Biochemist: The site on endoribonuclease YoeB from Oribacterium sinus mixes greasy side chains with acids and lysines. How does a nanobody cover the former while satisfying the charges?

The target sequence is: MYELKFTKQASKDYKKALQSNLKDIFEKILDELEQNPYQPPTEKLLGYPIPTFSKRVNIKHRIVYNVDNENNVVKILSMWSHYETI

The starting nanobody, numbered sequentially along its chain, is: QVQLVESGGGLVQAGGSLRLSCAASESTSDVYYIGWFRQAPGPEREFVATIRTIRDRPYYRNSVKGRFTISRDNAKNTVYLQMNNMKPEDTAVYYCAAATDDEYYDSLNYKYWGQGTQVTVSS

Co-folded model of the target and the binder:
């Protein structure tokens, strides 16, 4: 079982997710990440110094996270679409 | 700047229960951890319990697991510590504290502190 840690950006995103109609989907994926961050479907993102992945929530939103297997930590980097805010 | 105010301390007989409250001046979702430390006579504040505000994940000192329960009411900006089956060893000043980053057990990482409330457990 992995410990979830949230960046400052991910903490802000989580508050948005709670206020949305997608709350249950976000919570389900976070539960899955605590159990197994490698469980499909997930997309490995290239160009990061540590293993970094993206899980799709819907057509707009993704959860981006990296995995530290030595400490059993999943760090959530973001979870709200940049398409809305870019 | 978060201000924290504890309440609910007092005298209780061994085996009894007490509920502490910590009212925050701002939303408890604006801090990463909010929880409780205690200080018996001596220099050290001892970790008791804290809650990670993202997904309300609780953490407990081993000696209080199963007896104490931490909870959060975000609408009231308040954190509660329900203390059951209390023992004389639980006698201390209990402090509410909040941290903005990721170490939950170390008092040095908690930036905001209440003034404390006395809890006394008589045998």
């Amino acid at each position: 079982m992995y410990e979830l840690k949230f960046t400052k950006q991910a903490s802000k995103d989580y508050k948005k997710a709670l206020q949305s109609n997608l709350k249950d989907i976000f919570e389900k994926i976070l539960d899955e990440l605590e159990q197994n961050p490698y469980q499909p479907p997930t997309e490995k993102l290239l160009g990061y110094p540590i293993p970094t992945f993206s899980k799709r929530v819907n057509i707009k939103h993704r959860i981006v996270y990296n995995v530290d297997n030595e400490n059993n930590v999943v760090k959530i980097l973001s979870m709200w679409s940049h398409y809305e805010t870019i | 700047q978060v201000q924290l105010v504890e309440s609910g301390g007092g005298l209780v007989q061994a085996g009894g229960s007490l509920r502490l409250s910590c009212a925050a001046s701002e939303s408890t979702s604006d801090v990463y951890y909010i929880g409780w430390f205690r200080q018996a006579p001596g220099p050290e504040r001892e970790f008791v319990a804290t809650i990670r505000t993202i997904r309300d994940r609780p953490y407990y000192r081993n000696s209080v697991k199963g007896r104490f329960t931490i909870s959060r009411d975000n609408a009231k900006n308040t954190v509660y510590l329900q203390m059951n089956n209390m023992k004389p060893e639980d006698t201390a000043v209990y402090y509410c504290a909040a941290a903005t980053d990721d170490e939950y057990y170390d008092s040095l990482n908690y930036k905001y502190w209440g003034q404390g409330t006395q809890v006394t457990v008589s045998s």

Structural biologist: The structures, and which way binding changes, are computed predictions that no measurement has confirmed. At the start, CDR2 makes most of the contacts, helped by CDR1. Each variant is compared with the best design so far, the template.

Biochemist: What does S29D do?

Structural biologist: The backbone of binder Ser29 hydrogen-bonds to target Lys15. By the model, binding is about as likely after the swap, so the template stays. Asp29 finds no lasting partner, suggesting that bond matters little.

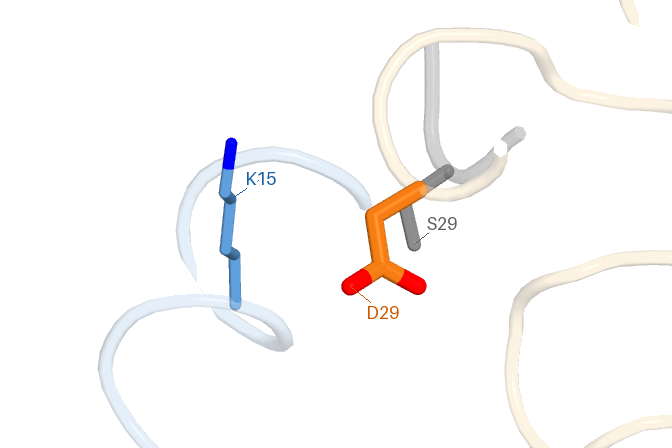
S29D beside target Lys15, with the old side chain gray, the new one orange and target residues blue. These views use one predicted model apiece and draw its polar contacts as dashes; the text goes by what most predictions agree on, which may be fewer bonds.

Biochemist: And D30G with R55N?

Structural biologist: Binder Asp30 forms a salt bridge with target Lys15. Binder Arg55 lies against target Tyr14 and Leu30, pairs with Glu27, Asp31 and Glu34, and bonds to Glu27's backbone. The model finds this variant much less likely to bind and cannot place it reliably. Lost salt bridges may contribute, but neither swap can be blamed alone.

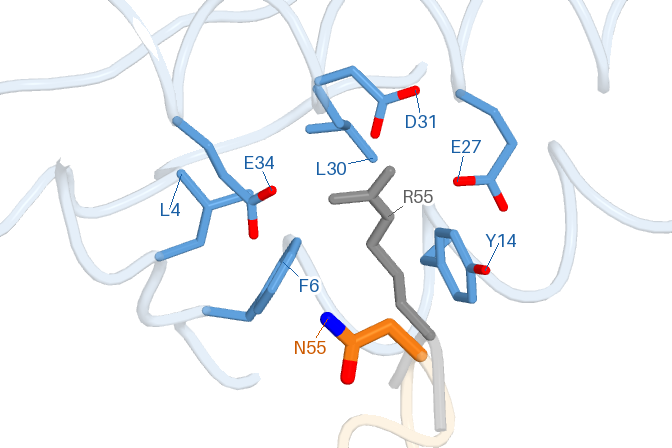
R55N, laid onto the earlier pose, near target Tyr14, Glu27, Asp31 and Glu34.

Biochemist: What about R55K?

Structural biologist: This replaces the same arginine among the target's three acids, and predicted binding becomes far less likely. No dependable pose emerges. Lysine keeps the charge, so shape or hydrogen-bond geometry probably matters here.

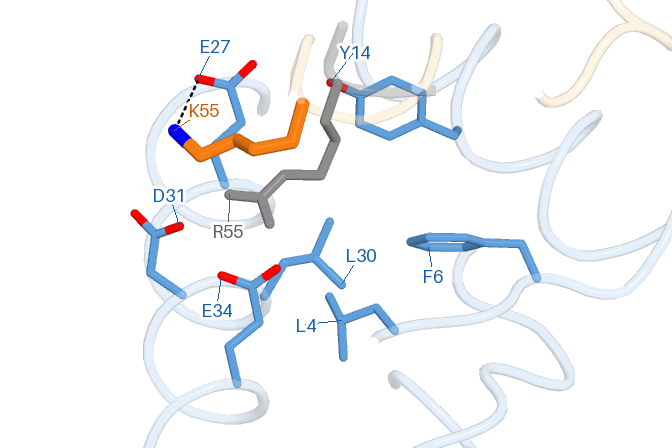
R55K with target Tyr14, Glu27, Leu30, Asp31 and Glu34.

Biochemist: And R57G?

Structural biologist: Binder Arg57 pairs with target Glu34. The variant is less likely to bind, by the model, and its placement is uncertain. Glycine cannot make that salt bridge and may also loosen the loop.

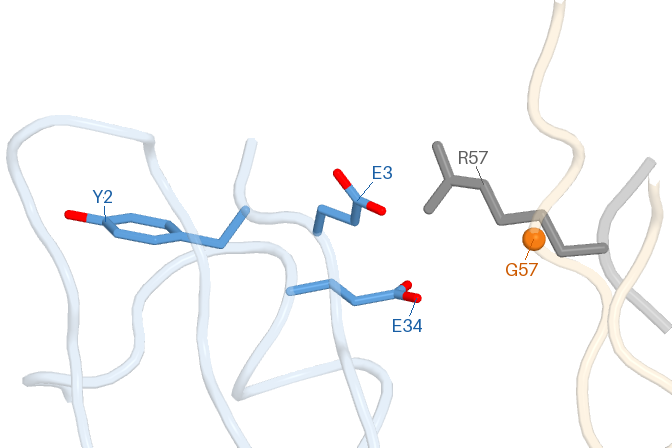
R57G near target Tyr2, Glu3 and Glu34.

Biochemist: How does Y32F with Y104P fare?

Structural biologist: Binder Tyr32 hydrogen-bonds to the backbone of target Phe6, while Tyr104 in CDR3 has no stable contact. The model makes this pair more likely to bind, and it becomes the template.

Phe32 rests against target Phe6, Thr7, Lys8 and Ser11, and Pro104 grazes target Lys5. Binder Asp102 now bonds to the Phe6 backbone, and binder Ser29 leans on target Lys15. Salt bridges from binder Asp30 to target Lys15 and binder Arg52 to target Glu3 disappear. Dropping the hydroxyl may help the ring settle, or proline may stiffen CDR3; the credit cannot be divided.

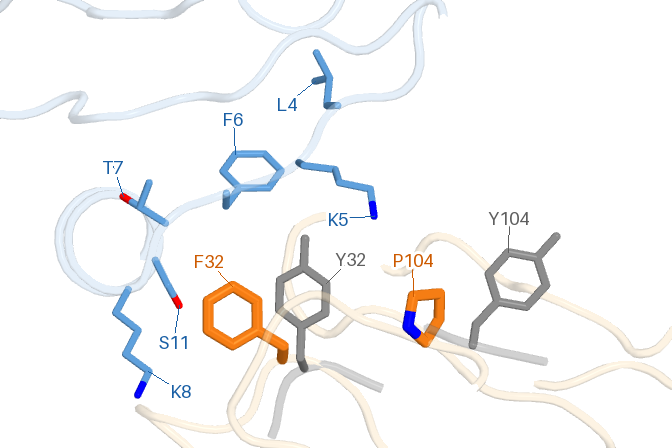
Y32F and Y104P with target Lys5, Phe6, Thr7, Lys8 and Ser11.

Biochemist: What happens with I54L?

Structural biologist: Binder Ile54 sits against target Phe6, Ser11 and Tyr14. With leucine, binding is predicted to be less likely. It touches the same residues, but binder Ser29 loses its packing and Arg55 its bond to the target backbone. Different branching may disturb the fit in this pose.

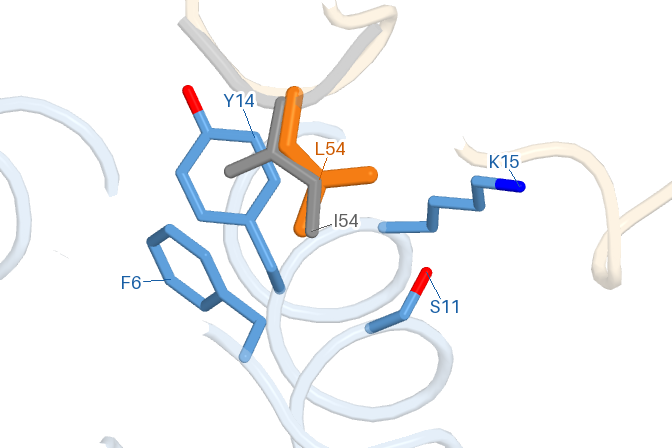
I54L among target Phe6, Ser11, Tyr14 and Lys15.

Biochemist: And I54L together with Y105R?

Structural biologist: Binder Ile54 has those same neighbors, and Tyr105 in CDR3 has no persistent partner. This variant also comes out less likely to bind in the model. With no trustworthy pose, contacts cannot explain why.

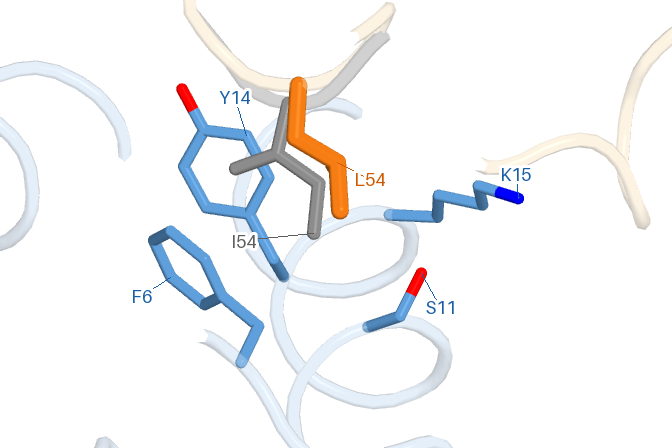
I54L, from the paired swaps, near target Phe6, Ser11 and Tyr14.

Biochemist: What about S29D with N109Y?

Structural biologist: Binder Ser29 touches target Lys15 and bonds to it through the backbone; binder Asn109 makes no regular contact. The modelled likelihood of binding is essentially unchanged, and neither swap is kept. Asp29 retains the bond and adds a salt bridge to that lysine, while Tyr109 stays unengaged. Perhaps the ion pair only repays the cost of shedding water.

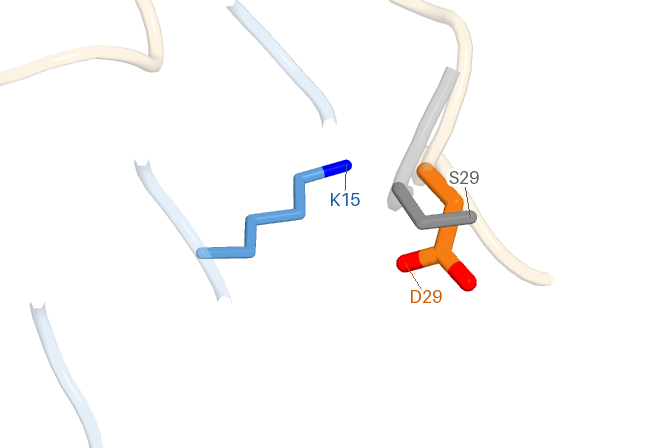
S29D next to target Lys15.

Biochemist: And R55S with T100G?

Structural biologist: Binder Arg55 still spans the target's acids, and Thr100 in CDR3 brushes target Lys8. By the model, binding is much less likely, with no clear pose. Serine may be too short to reach the acids, though glycine could also unsettle CDR3.

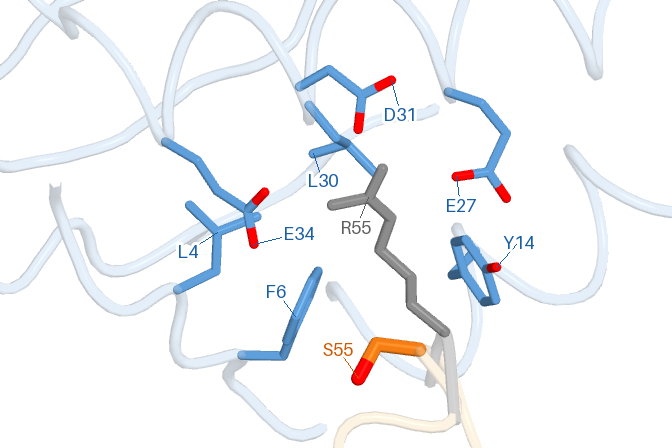
R55S, laid onto the earlier pose, with target Glu27, Asp31 and Glu34.

Biochemist: What does R55N do alone?

Structural biologist: It removes the arginine's salt bridges and its packing against target Tyr14 and Leu30. The variant is more likely to bind, by the model, and becomes the template.

The pose shifts, with Asn55 lying against target Glu27 and hydrogen-bonding to Asp31 and Glu34. Binder Phe32 trades target Lys8 for Tyr14. Binder Ser29 moves to target Gln19, leaving Lys15 to binder Asp30, and binder Arg52 loses its bond to the backbone of target Leu4. A compact amide apparently satisfies the acids while allowing a different seating. Its earlier appearance included D30G and lacked Y32F and Y104P, so context seems to matter.

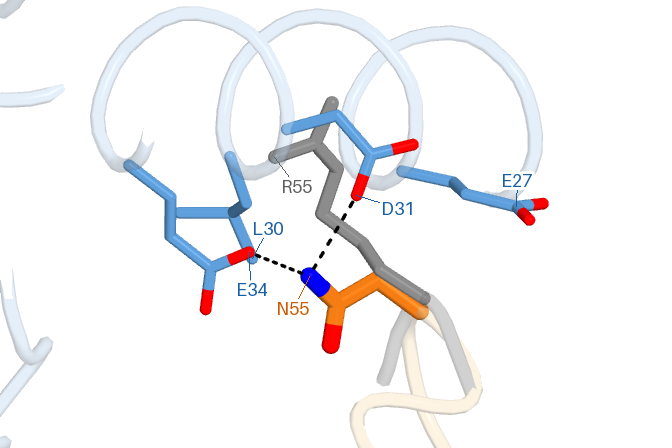
R55N with target Glu27, Leu30, Asp31 and Glu34, the old binder laid onto the new pose.

Biochemist: And R52Q?

Structural biologist: Binder Arg52 now lies across target Leu4, Phe6 and Tyr14 and pairs with Glu34. The model rates the variant far less likely to bind. It docks differently, with Gln52 bonding to target Ser11. Glutamine presumably lacks the reach and charge to do both jobs.

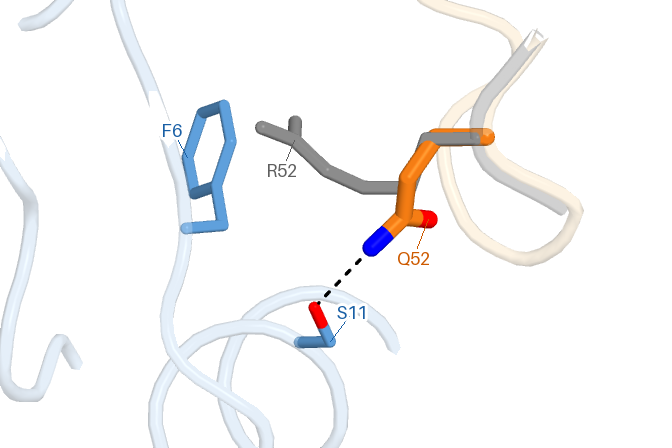
R52Q near target Phe6 and Ser11, the old binder laid onto the new pose.

Biochemist: What does I54L do on this template?

Structural biologist: Here binder Ile54 contacts target Tyr14, Leu18 and Leu30, and its backbone bonds to Tyr14. Predicted binding becomes more likely, and the swap joins the template. Leu54 keeps those contacts and adds target Lys23 and Phe26. Binder Asn55 also reaches target Leu30, and binder Asp101 bonds to target Ser11. The shifted pose seems to offer a pocket that suits leucine's shape.

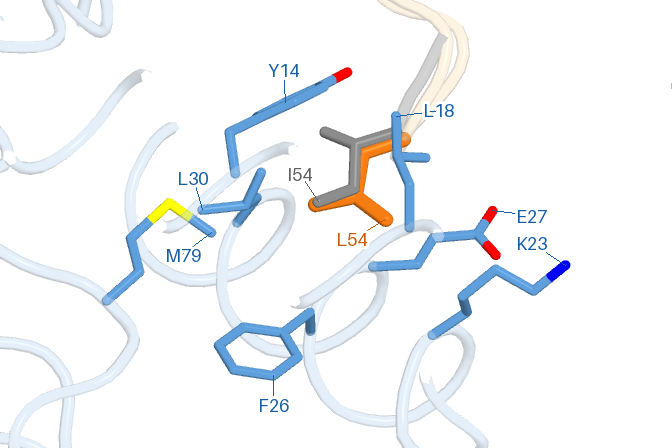
I54L among target Tyr14, Leu18, Lys23, Phe26 and Leu30.

Biochemist: How about N55R with N109Y?

Structural biologist: Binder Asn55 touches target Glu27 and Leu30 and bonds to Asp31 and Glu34; binder Asn109 remains unengaged. This pair is much less likely to bind, according to the model. Arg55 regains its salt bridges, but the pose shifts: binder Phe32 and Arg52 lose their packing against target Tyr14. Tyr109 finds no partner, so I suspect arginine's bulk, although the swaps are not separated.

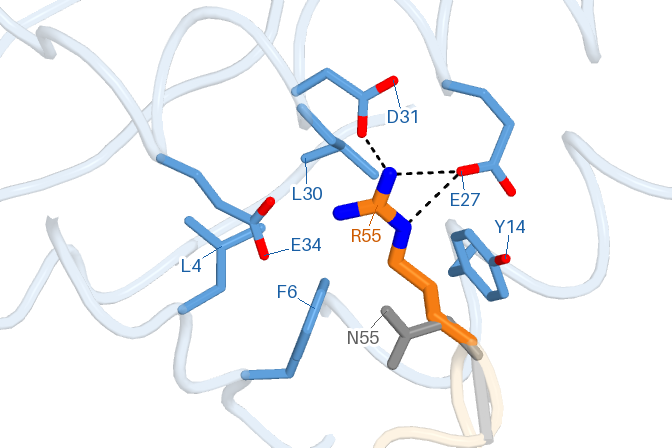
N55R with target Tyr14, Glu27, Asp31 and Glu34, the old binder laid onto the new pose.

Biochemist: And Y105R by itself?

Structural biologist: Binder Tyr105 has no consistent hold on the target. The swap makes binding far less likely in the model. Arg105 has no hold either, so the contacts leave this unexplained.

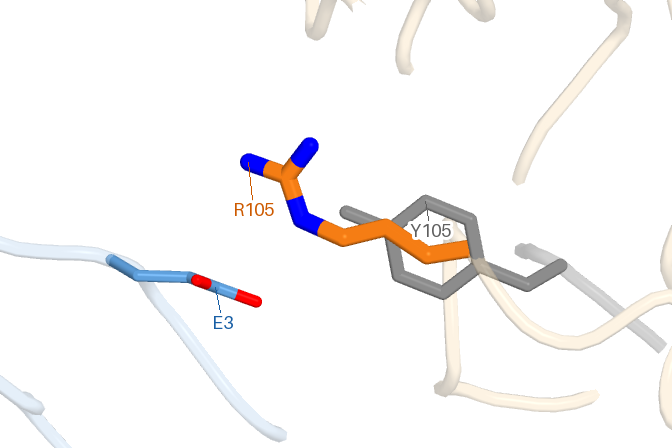
Y105R with target Glu3.

Biochemist: What about R52Q with T100V?

Structural biologist: Binder Arg52 links target Leu4, Phe6, Tyr14 and Glu34, and the backbone of binder Thr100 bonds to target Lys15. The computed chance of binding falls sharply, and no pose is convincing. That fits the earlier R52Q result, leaving valine's part unknown.

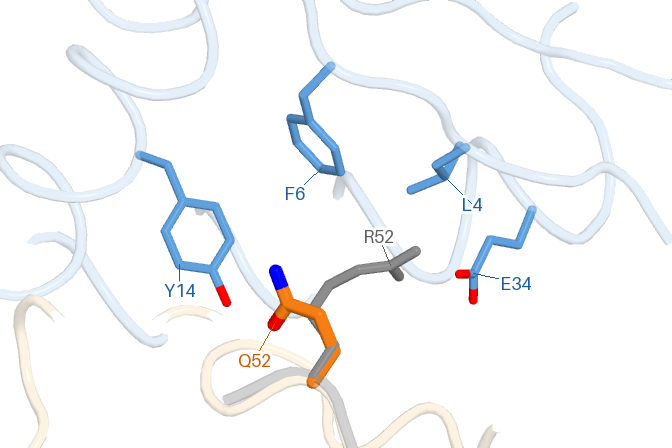
R52Q, laid onto the earlier pose, with target Leu4, Phe6, Tyr14 and Glu34.

Biochemist: And L54F?

Structural biologist: Binder Leu54 nestles among target Tyr14, Leu18, Lys23, Phe26 and Leu30. With phenylalanine, the model finds binding much less likely and settles on no pose. The ring is probably too bulky or rigid for that space.

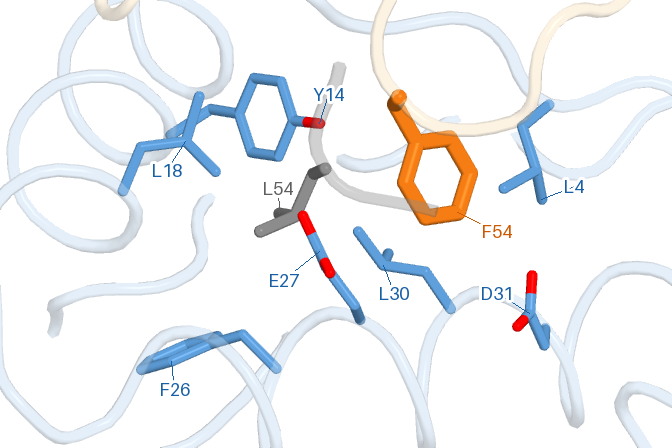
L54F among target Tyr14, Leu18, Phe26 and Leu30.

Biochemist: Which design comes out best overall?

Structural biologist: The one carrying Y32F, I54L, R55N and Y104P. By the model, it is far more likely to bind than the start, with moderate confidence in its interface.

Its sequence is: QVQLVESGGGLVQAGGSLRLSCAASESTSDVFYIGWFRQAPGPEREFVATIRTLNDRPYYRNSVKGRFTISRDNAKNTVYLQMNNMKPEDTAVYYCAAATDDEPYDSLNYKYWGQGTQVTVSS

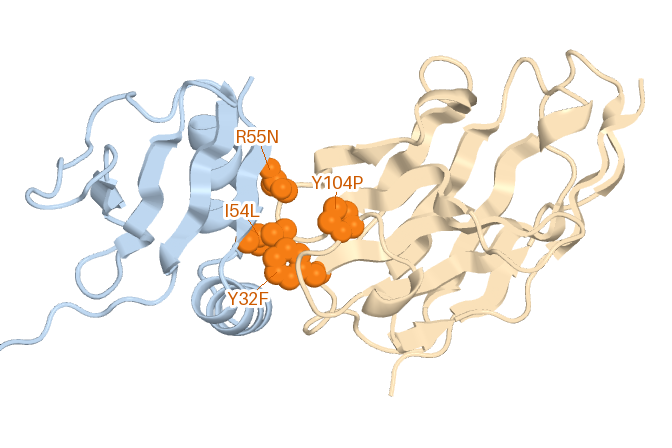
The final complex, with the target pale blue, the binder pale orange and side chains that differ from the start as orange spheres.

Biochemist: So what does this target want from a binder?

Structural biologist: The predictions favor an interface carried by CDR2. Binder Arg52 supplies length and charge, covering target Leu4, Phe6 and Tyr14 while reaching Glu34. Binder Leu54 fits a mostly hydrophobic pocket, Asn55 offers a compact hydrogen-bond donor to target Asp31 and Glu34, and binder Arg57 pairs with target Glu3 and Glu34. Binder Phe32, favored together with Pro104, adds aromatic packing, while binder residues 100 to 102 add hydrogen bonds.

In the binder, the predictions argue against glutamine at 52, phenylalanine at 54, lysine at 55, glycine at 57 and arginine at 105. Extra salt bridges do not guarantee better predicted binding, and the preferences at 54 and 55 appear to depend on the surrounding sequence and pose.